# Substitutions in a minibinder against RsfS

The starting design was an 81-residue helical minibinder that laid its first two helices against ribosomal silencing factor RsfS from a Gammaproteobacteria bacterium. All structures and binding outcomes here were computed, not measured.

Target sequence: MKTRDLLELSLSALNEVKGKDISCLEVSELTDLTDFMVIVTGNTIRQVRALADNLIVSAKRNDVKIIGVEGYSEGDWTLVDLGDLVVHIMLPEARKFYDLEKLWAIHLRADTDQDF

Starting design: MSEEEKEIEEAIEKFVEMLEKLIPFSKRIPLILFLLYVHYLHETFGISKEEAAELLKEAVKEEHPEYVKEFEEEIKKLKKR

Here is the predicted structure of the unmutated complex.
Amino acid sequence: MKTRDLLELSLSALNEVKGKDISCLEVSELTDLTDFMVIVTGNTIRQVRALADNLIVSAKRNDVKIIGVEGYSEGDWTLVDLGDLVVHIMLPEARKFYDLEKLWAIHLRADTDQDF
Amino acid sequence: MSEEEKEIEEAIEKFVEMLEKLIPFSKRIPLILFLLYVHYLHETFGISKEEAAELLKEAVKEEHPEYVKEFEEEIKKLKKR
């Protein structure tokens, strides 16, 4: 499956469970280990698990190998590794604390630095 | 310690906190995070990728030696260029 098809499949699965604030980071220029990181918010641990479940079901239906799932039982930060795509499903407070988007998008924000 | 050095240390501490939350069956995710942080430190603070990688490796060496070999392998790739 092409990486763009995997990304589209995964975004669709997350939207079906009403994942919030979906951010997609292309990291292929930074590492050859994966192509995209997707970050999505679930507002409760139950929603985080439902997002992960639907993503996993969707991936399996399309013969996508799931390399790993971490943090599912705790649910504040659940990670689904699909190889060319790694999906981070987080509670709002975990997403704010770890701030993964900072690692890639920092140079995009340099020109929009707050003036106050 | 300079303000920039303090910001670098805070980024490294966040990296270590992320690794401590992961109890990886695979070393794949820690390695991806390592490379993202190397890029972040390089782009944000202007230090070389090799220096950034050494700083990150040093930060985990005592408490999380299980990552050191993979990180050292990536550092060798950086030197080879």

On binder helix 1, K14, E17, M18 and K21 covered a patch formed by target W77, F97, Y98 and L100. On helix 2, R28 formed a salt bridge with target D81, and I29 rested against target L79, D81 and V86. Binder L31, I32, L35, L36 and H39 followed the target loop from V27 to T34, while Y37 and Y40 met the target helix around L103.

## E17K

When E17K was introduced in helix 1, predicted binding held steady. Glutamate and lysine both lay against target F97, suggesting that the sign of the charge mattered little there. The substitution was not kept.

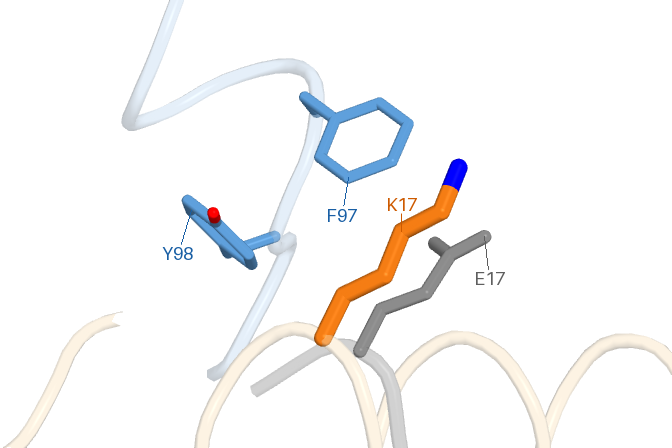
E17K beside target F97 and Y98, with the old side chain gray, the new one orange and target residues blue. Dashes in these pictures mark polar contacts in a single prediction; a bond that most other predictions lack is treated as absent in the text.

## K21I and Y37I

For K21I with Y37I, predicted binding went down. Isoleucine at 21 still touched target Y98 but gave up the salt bridge to target D76 and the contact with W77. At 37, it met target L103 as tyrosine had. The lost charge pair was a plausible cause, but the two effects could not be separated.

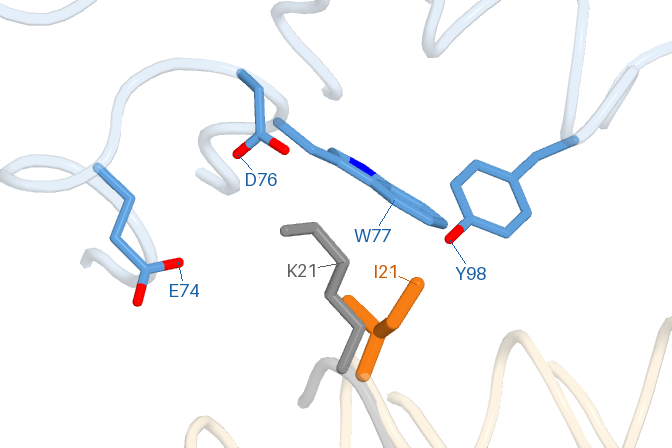
K21I with target E74, D76, W77 and Y98.

## Y40E

With Y40E in helix 2, the mutant was predicted to underperform the running best. Glutamate stayed against target L103 and I106 but lost the tyrosine's hydrogen bond and packing with target K102. A short, charged side chain probably covered this largely nonpolar surface less well.

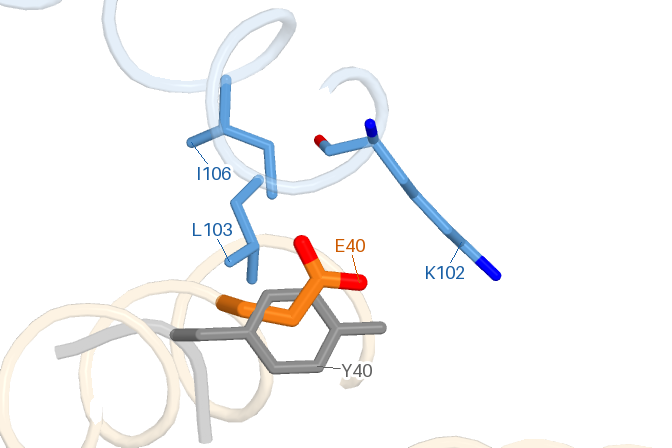
Y40E with target K102, L103 and I106.

## L36F

Introducing L36F in helix 2 gave looser modelled binding. Phenylalanine retained leucine's contacts with target V27, L30 and M37 and also reached L103 and W104, while binder Y40 stopped packing against target K102. The ring may have crowded its neighbours.

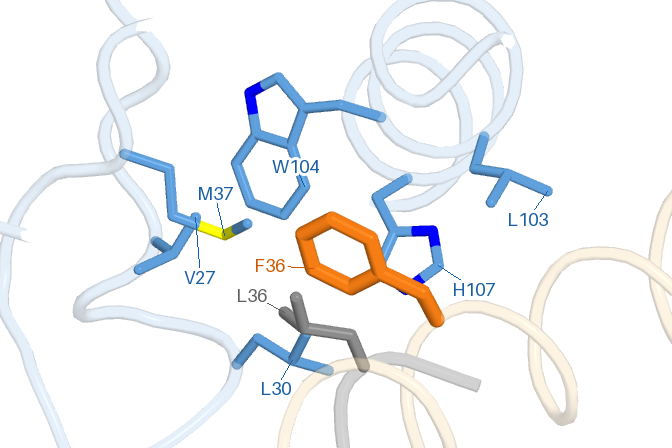
L36F among target V27, L30, M37, L103 and W104.

## Y37F and K79E

For Y37F with K79E, computed binding stayed put, and neither was retained. Phenylalanine preserved the contact with target L103, suggesting that the tyrosine hydroxyl was dispensable. Position 79, in binder helix 4, had no persistent target contact in either form.

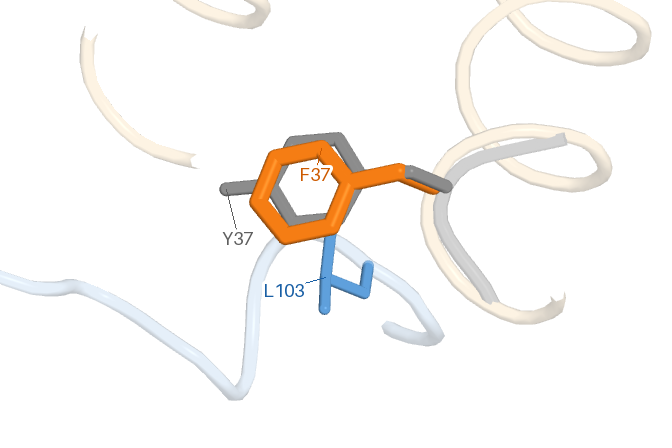
Y37F beside target L103.

## K14M

With K14M in helix 1, the mutant was predicted to outbind the starting design and became the running best. Lysine had leaned on target F97 and hydrogen-bonded to its backbone. Methionine gave up that bond but lay against both F97 and Y98, whose rings probably suited a flexible, nonpolar chain.

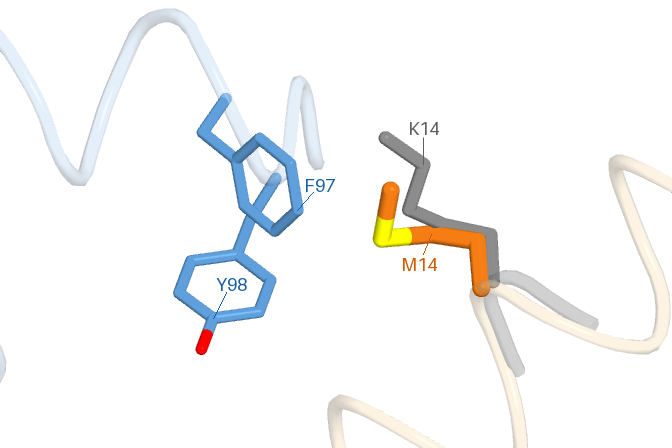
K14M beside target F97 and Y98.

## L35D

Adding L35D in helix 2 tightened predicted binding, and it was carried forward with K14M. Aspartate kept leucine's contact with target T31 and added a hydrogen bond to it, which may have outweighed the nearby negative charge of target D32. Elsewhere, binder K21 gained a salt bridge to target E74, and binder R28 lost its packing against target G83.

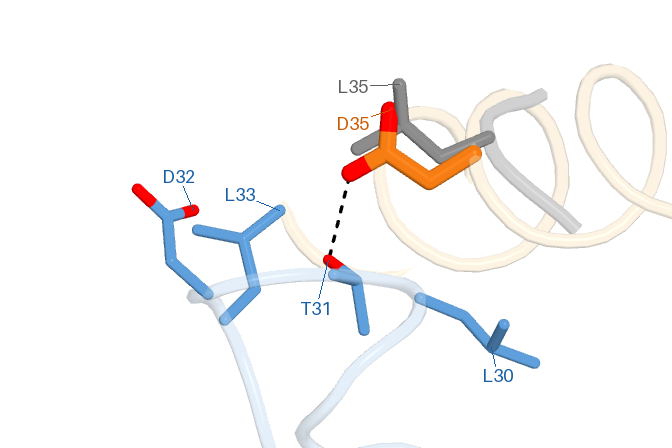
L35D with target L30, T31, D32 and L33.

## M14V

For M14V, predicted binding fell. Valine touched target Y98 but, unlike methionine, missed F97, and binder K21 lost its contact with Y98. Although binder E17 settled against F97, valine was probably too short to span the aromatic pair.

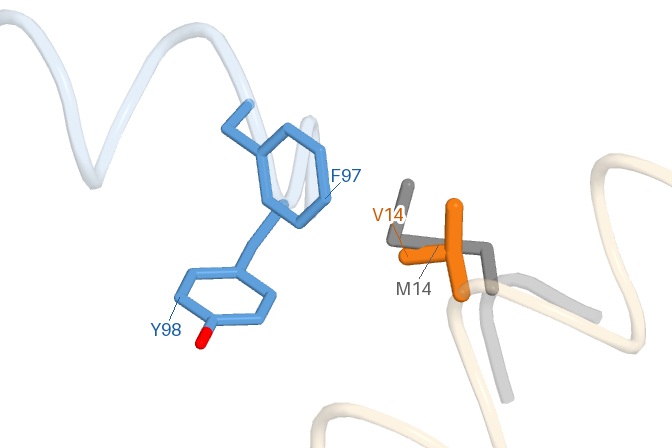
M14V beside target F97 and Y98.

## I29Y

With I29Y in helix 2, the mutant trailed the running best in modelled binding. Tyrosine retained target L79 and V86, lost D81, and gained packing and a hydrogen bond with target H88. The new bond apparently did not make up for a poorer fit of the bulky ring.

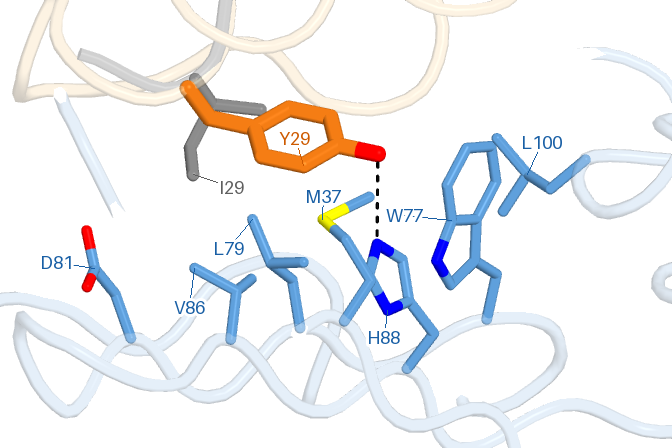
I29Y among target residues including L79, D81, V86 and H88.

## L33A

Introducing L33A in binder helix 2 loosened predicted binding. Leucine had only grazed target L100, and alanine made no lasting target contact. So small a change at the interface explained little, though leucine may have supported the binder's own fold.

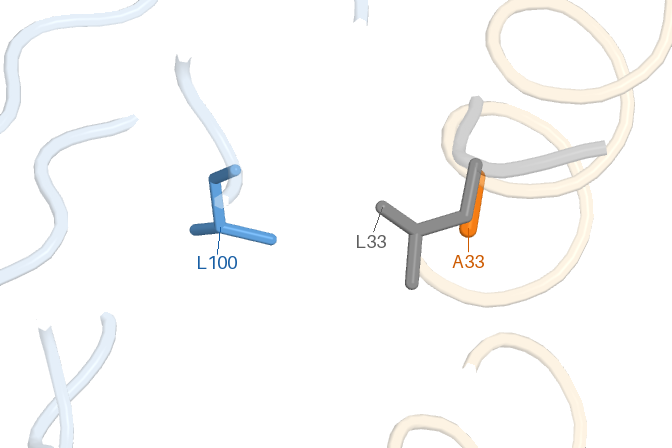
Binder L33A near target L100.

## P30A

For P30A in helix 2, computed binding went down. Neither proline nor alanine consistently touched the target, so the contacts did not explain the result.

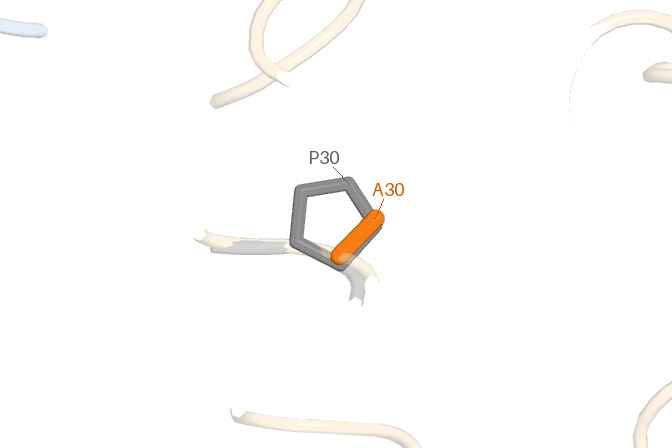
P30A, with no target residue near enough to be drawn.

## Y37K

With Y37K in place, the mutant was predicted to fall far below the running best. Lysine still touched target L103, so no lost contact accounted for the drop. Given the earlier tolerance of phenylalanine, the likely cost was exchanging a ring for a charge beside a hydrophobic surface.

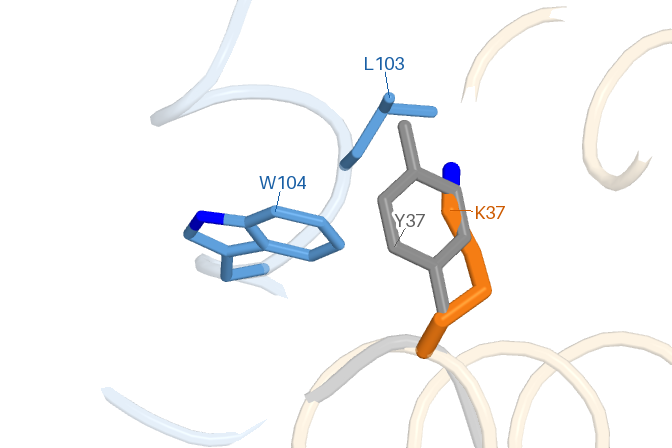
Y37K beside target L103 and W104.

## D35W

When D35W was introduced, modelled binding loosened. Tryptophan rested on target T31 and removed the like-charge pairing with target D32, but lost the hydrogen bond to T31. As with the original leucine, nonpolar contact seemed worth less here than that bond.

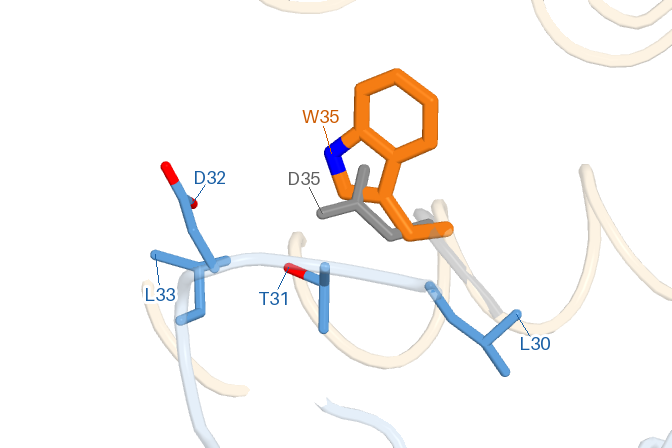
D35W with target L30, T31, D32 and L33.

## L31Y

For L31Y in helix 2, predicted binding dropped sharply. Leucine had sat against target L33, whereas tyrosine only brushed it. The longer, flat side chain probably could not reproduce the close fit between the leucines.

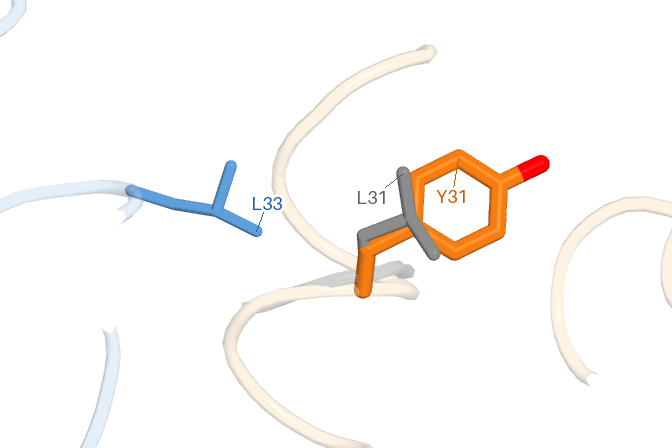
L31Y beside target L33.

## E17Q

With E17Q in place, the mutant was expected to bind about as well as the running best and was not kept. Glutamate by now only skimmed target F97, and glutamine was similarly peripheral to F97 and Y98. Charge again seemed unimportant at this position.

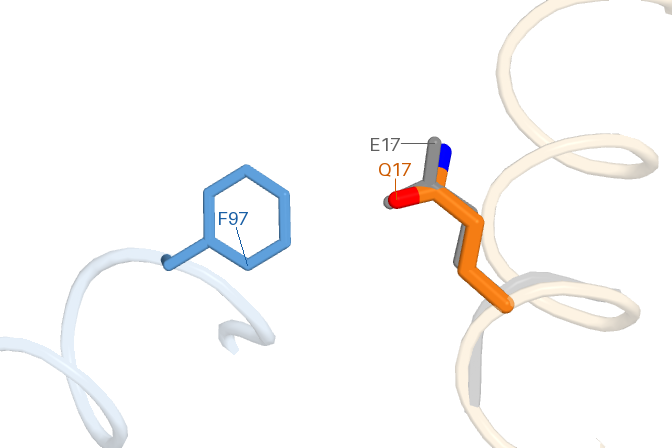
E17Q beside target F97.

## I32L

Introducing I32L in helix 2 left predicted binding steady, and isoleucine stayed. Leucine kept target T34 but exchanged target L33 for T31 and V86. Binder I29 and L31 lost contact with target V86 and L33, respectively, while binder E43 reached target I106. The gains and losses appeared to cancel.

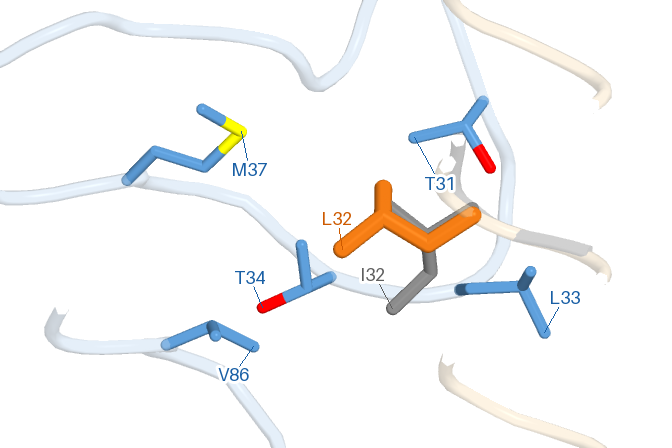
I32L among target T31, L33, T34, M37 and V86.

## L22R

For L22R in helix 1, computed binding declined. In the running best, leucine lay against target W77 and L79. Arginine left both for a salt bridge with target E74, which apparently did not repay the lost hydrophobic packing.

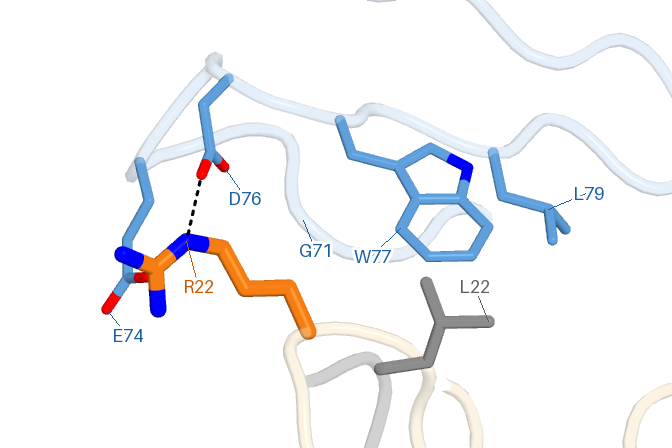
L22R with target G71, E74, D76, W77 and L79.

## E17L and F25M

With E17L and F25M in place, the mutant was predicted to outbind the running best, and both were carried forward. Leucine at 17 turned a glancing contact with target F97 into nonpolar packing. In the binder loop after helix 1, M25 made a backbone hydrogen bond to target E70, which phenylalanine had scarcely reached. Either substitution, or both, could have produced the gain.

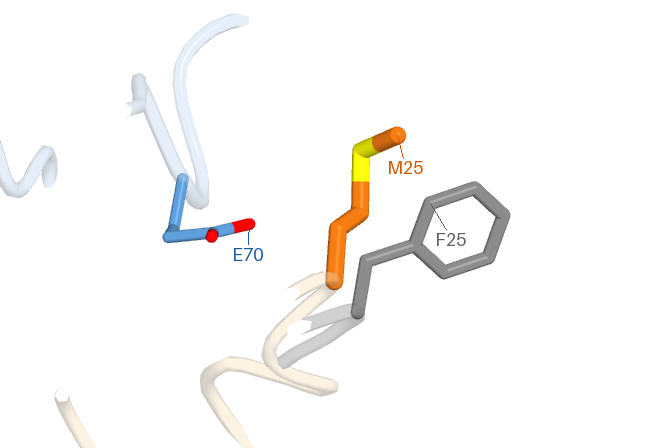
F25M beside target E70.

## I29V and E62K

Introducing I29V with E62K gave much looser predicted binding. The smaller valine kept target L79 but lost D81 and V86. Binder K21, M25 and L31 also lost their links to target E74, E70 and L33, respectively, although K21 and M25 found other contacts. Position 62, in helix 3, had no stable target contact before or after. Poorer filling at 29 was the more direct explanation, but an effect of E62K could not be excluded.

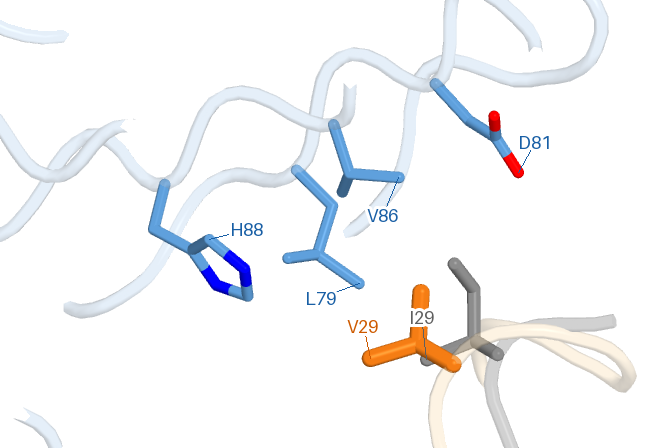
I29V with target L79, D81, V86 and H88.

## The final design: K14M, E17L, F25M and L35D

The best design overall carried K14M, E17L, F25M and L35D. It was predicted to bind far better than the starting design, and its interface was modelled with confidence.

Final sequence: MSEEEKEIEEAIEMFVLMLEKLIPMSKRIPLILFDLYVHYLHETFGISKEEAAELLKEAVKEEHPEYVKEFEEEIKKLKKR

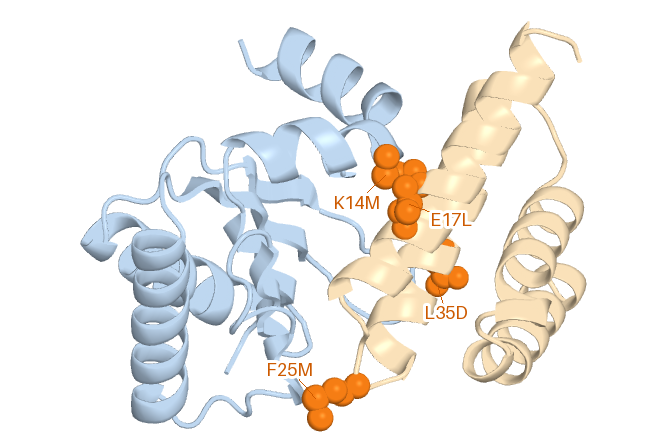
The final complex, with the target pale blue, the binder pale orange and the substituted side chains as orange spheres.

## What RsfS wants from a binder

Along binder helix 1, the predictions favored nonpolar side chains with enough reach to cover the target's aromatic residues: methionine at 14 across F97 and Y98, and leucine at 22 against W77 and L79. Binder M18 shared this patch, and K21 paired with target E74 and D76 at its edge. Binder L17 and M25 were favored together but were not tested separately.

Along helix 2, they favored medium-sized aliphatic residues at 29, 31, 32 and 36, aromatic rings at 37 and 40 against target L103, and aspartate at 35 to hydrogen-bond with target T31. Binder R28, paired with target D81, and H39, against target L30, also belonged to the interface but were never varied.

The predictions argued against large rings at binder positions 29, 31, 35 and 36, against valine at 14 and probably at 29, and against the charges tried at 22, 37 and 40. They also favored keeping binder P30 and L33 over alanine, despite little or no target contact. A new hydrogen bond or salt bridge tended to accompany better predicted binding when the residue kept its existing packing, and worse binding when some of that packing was lost.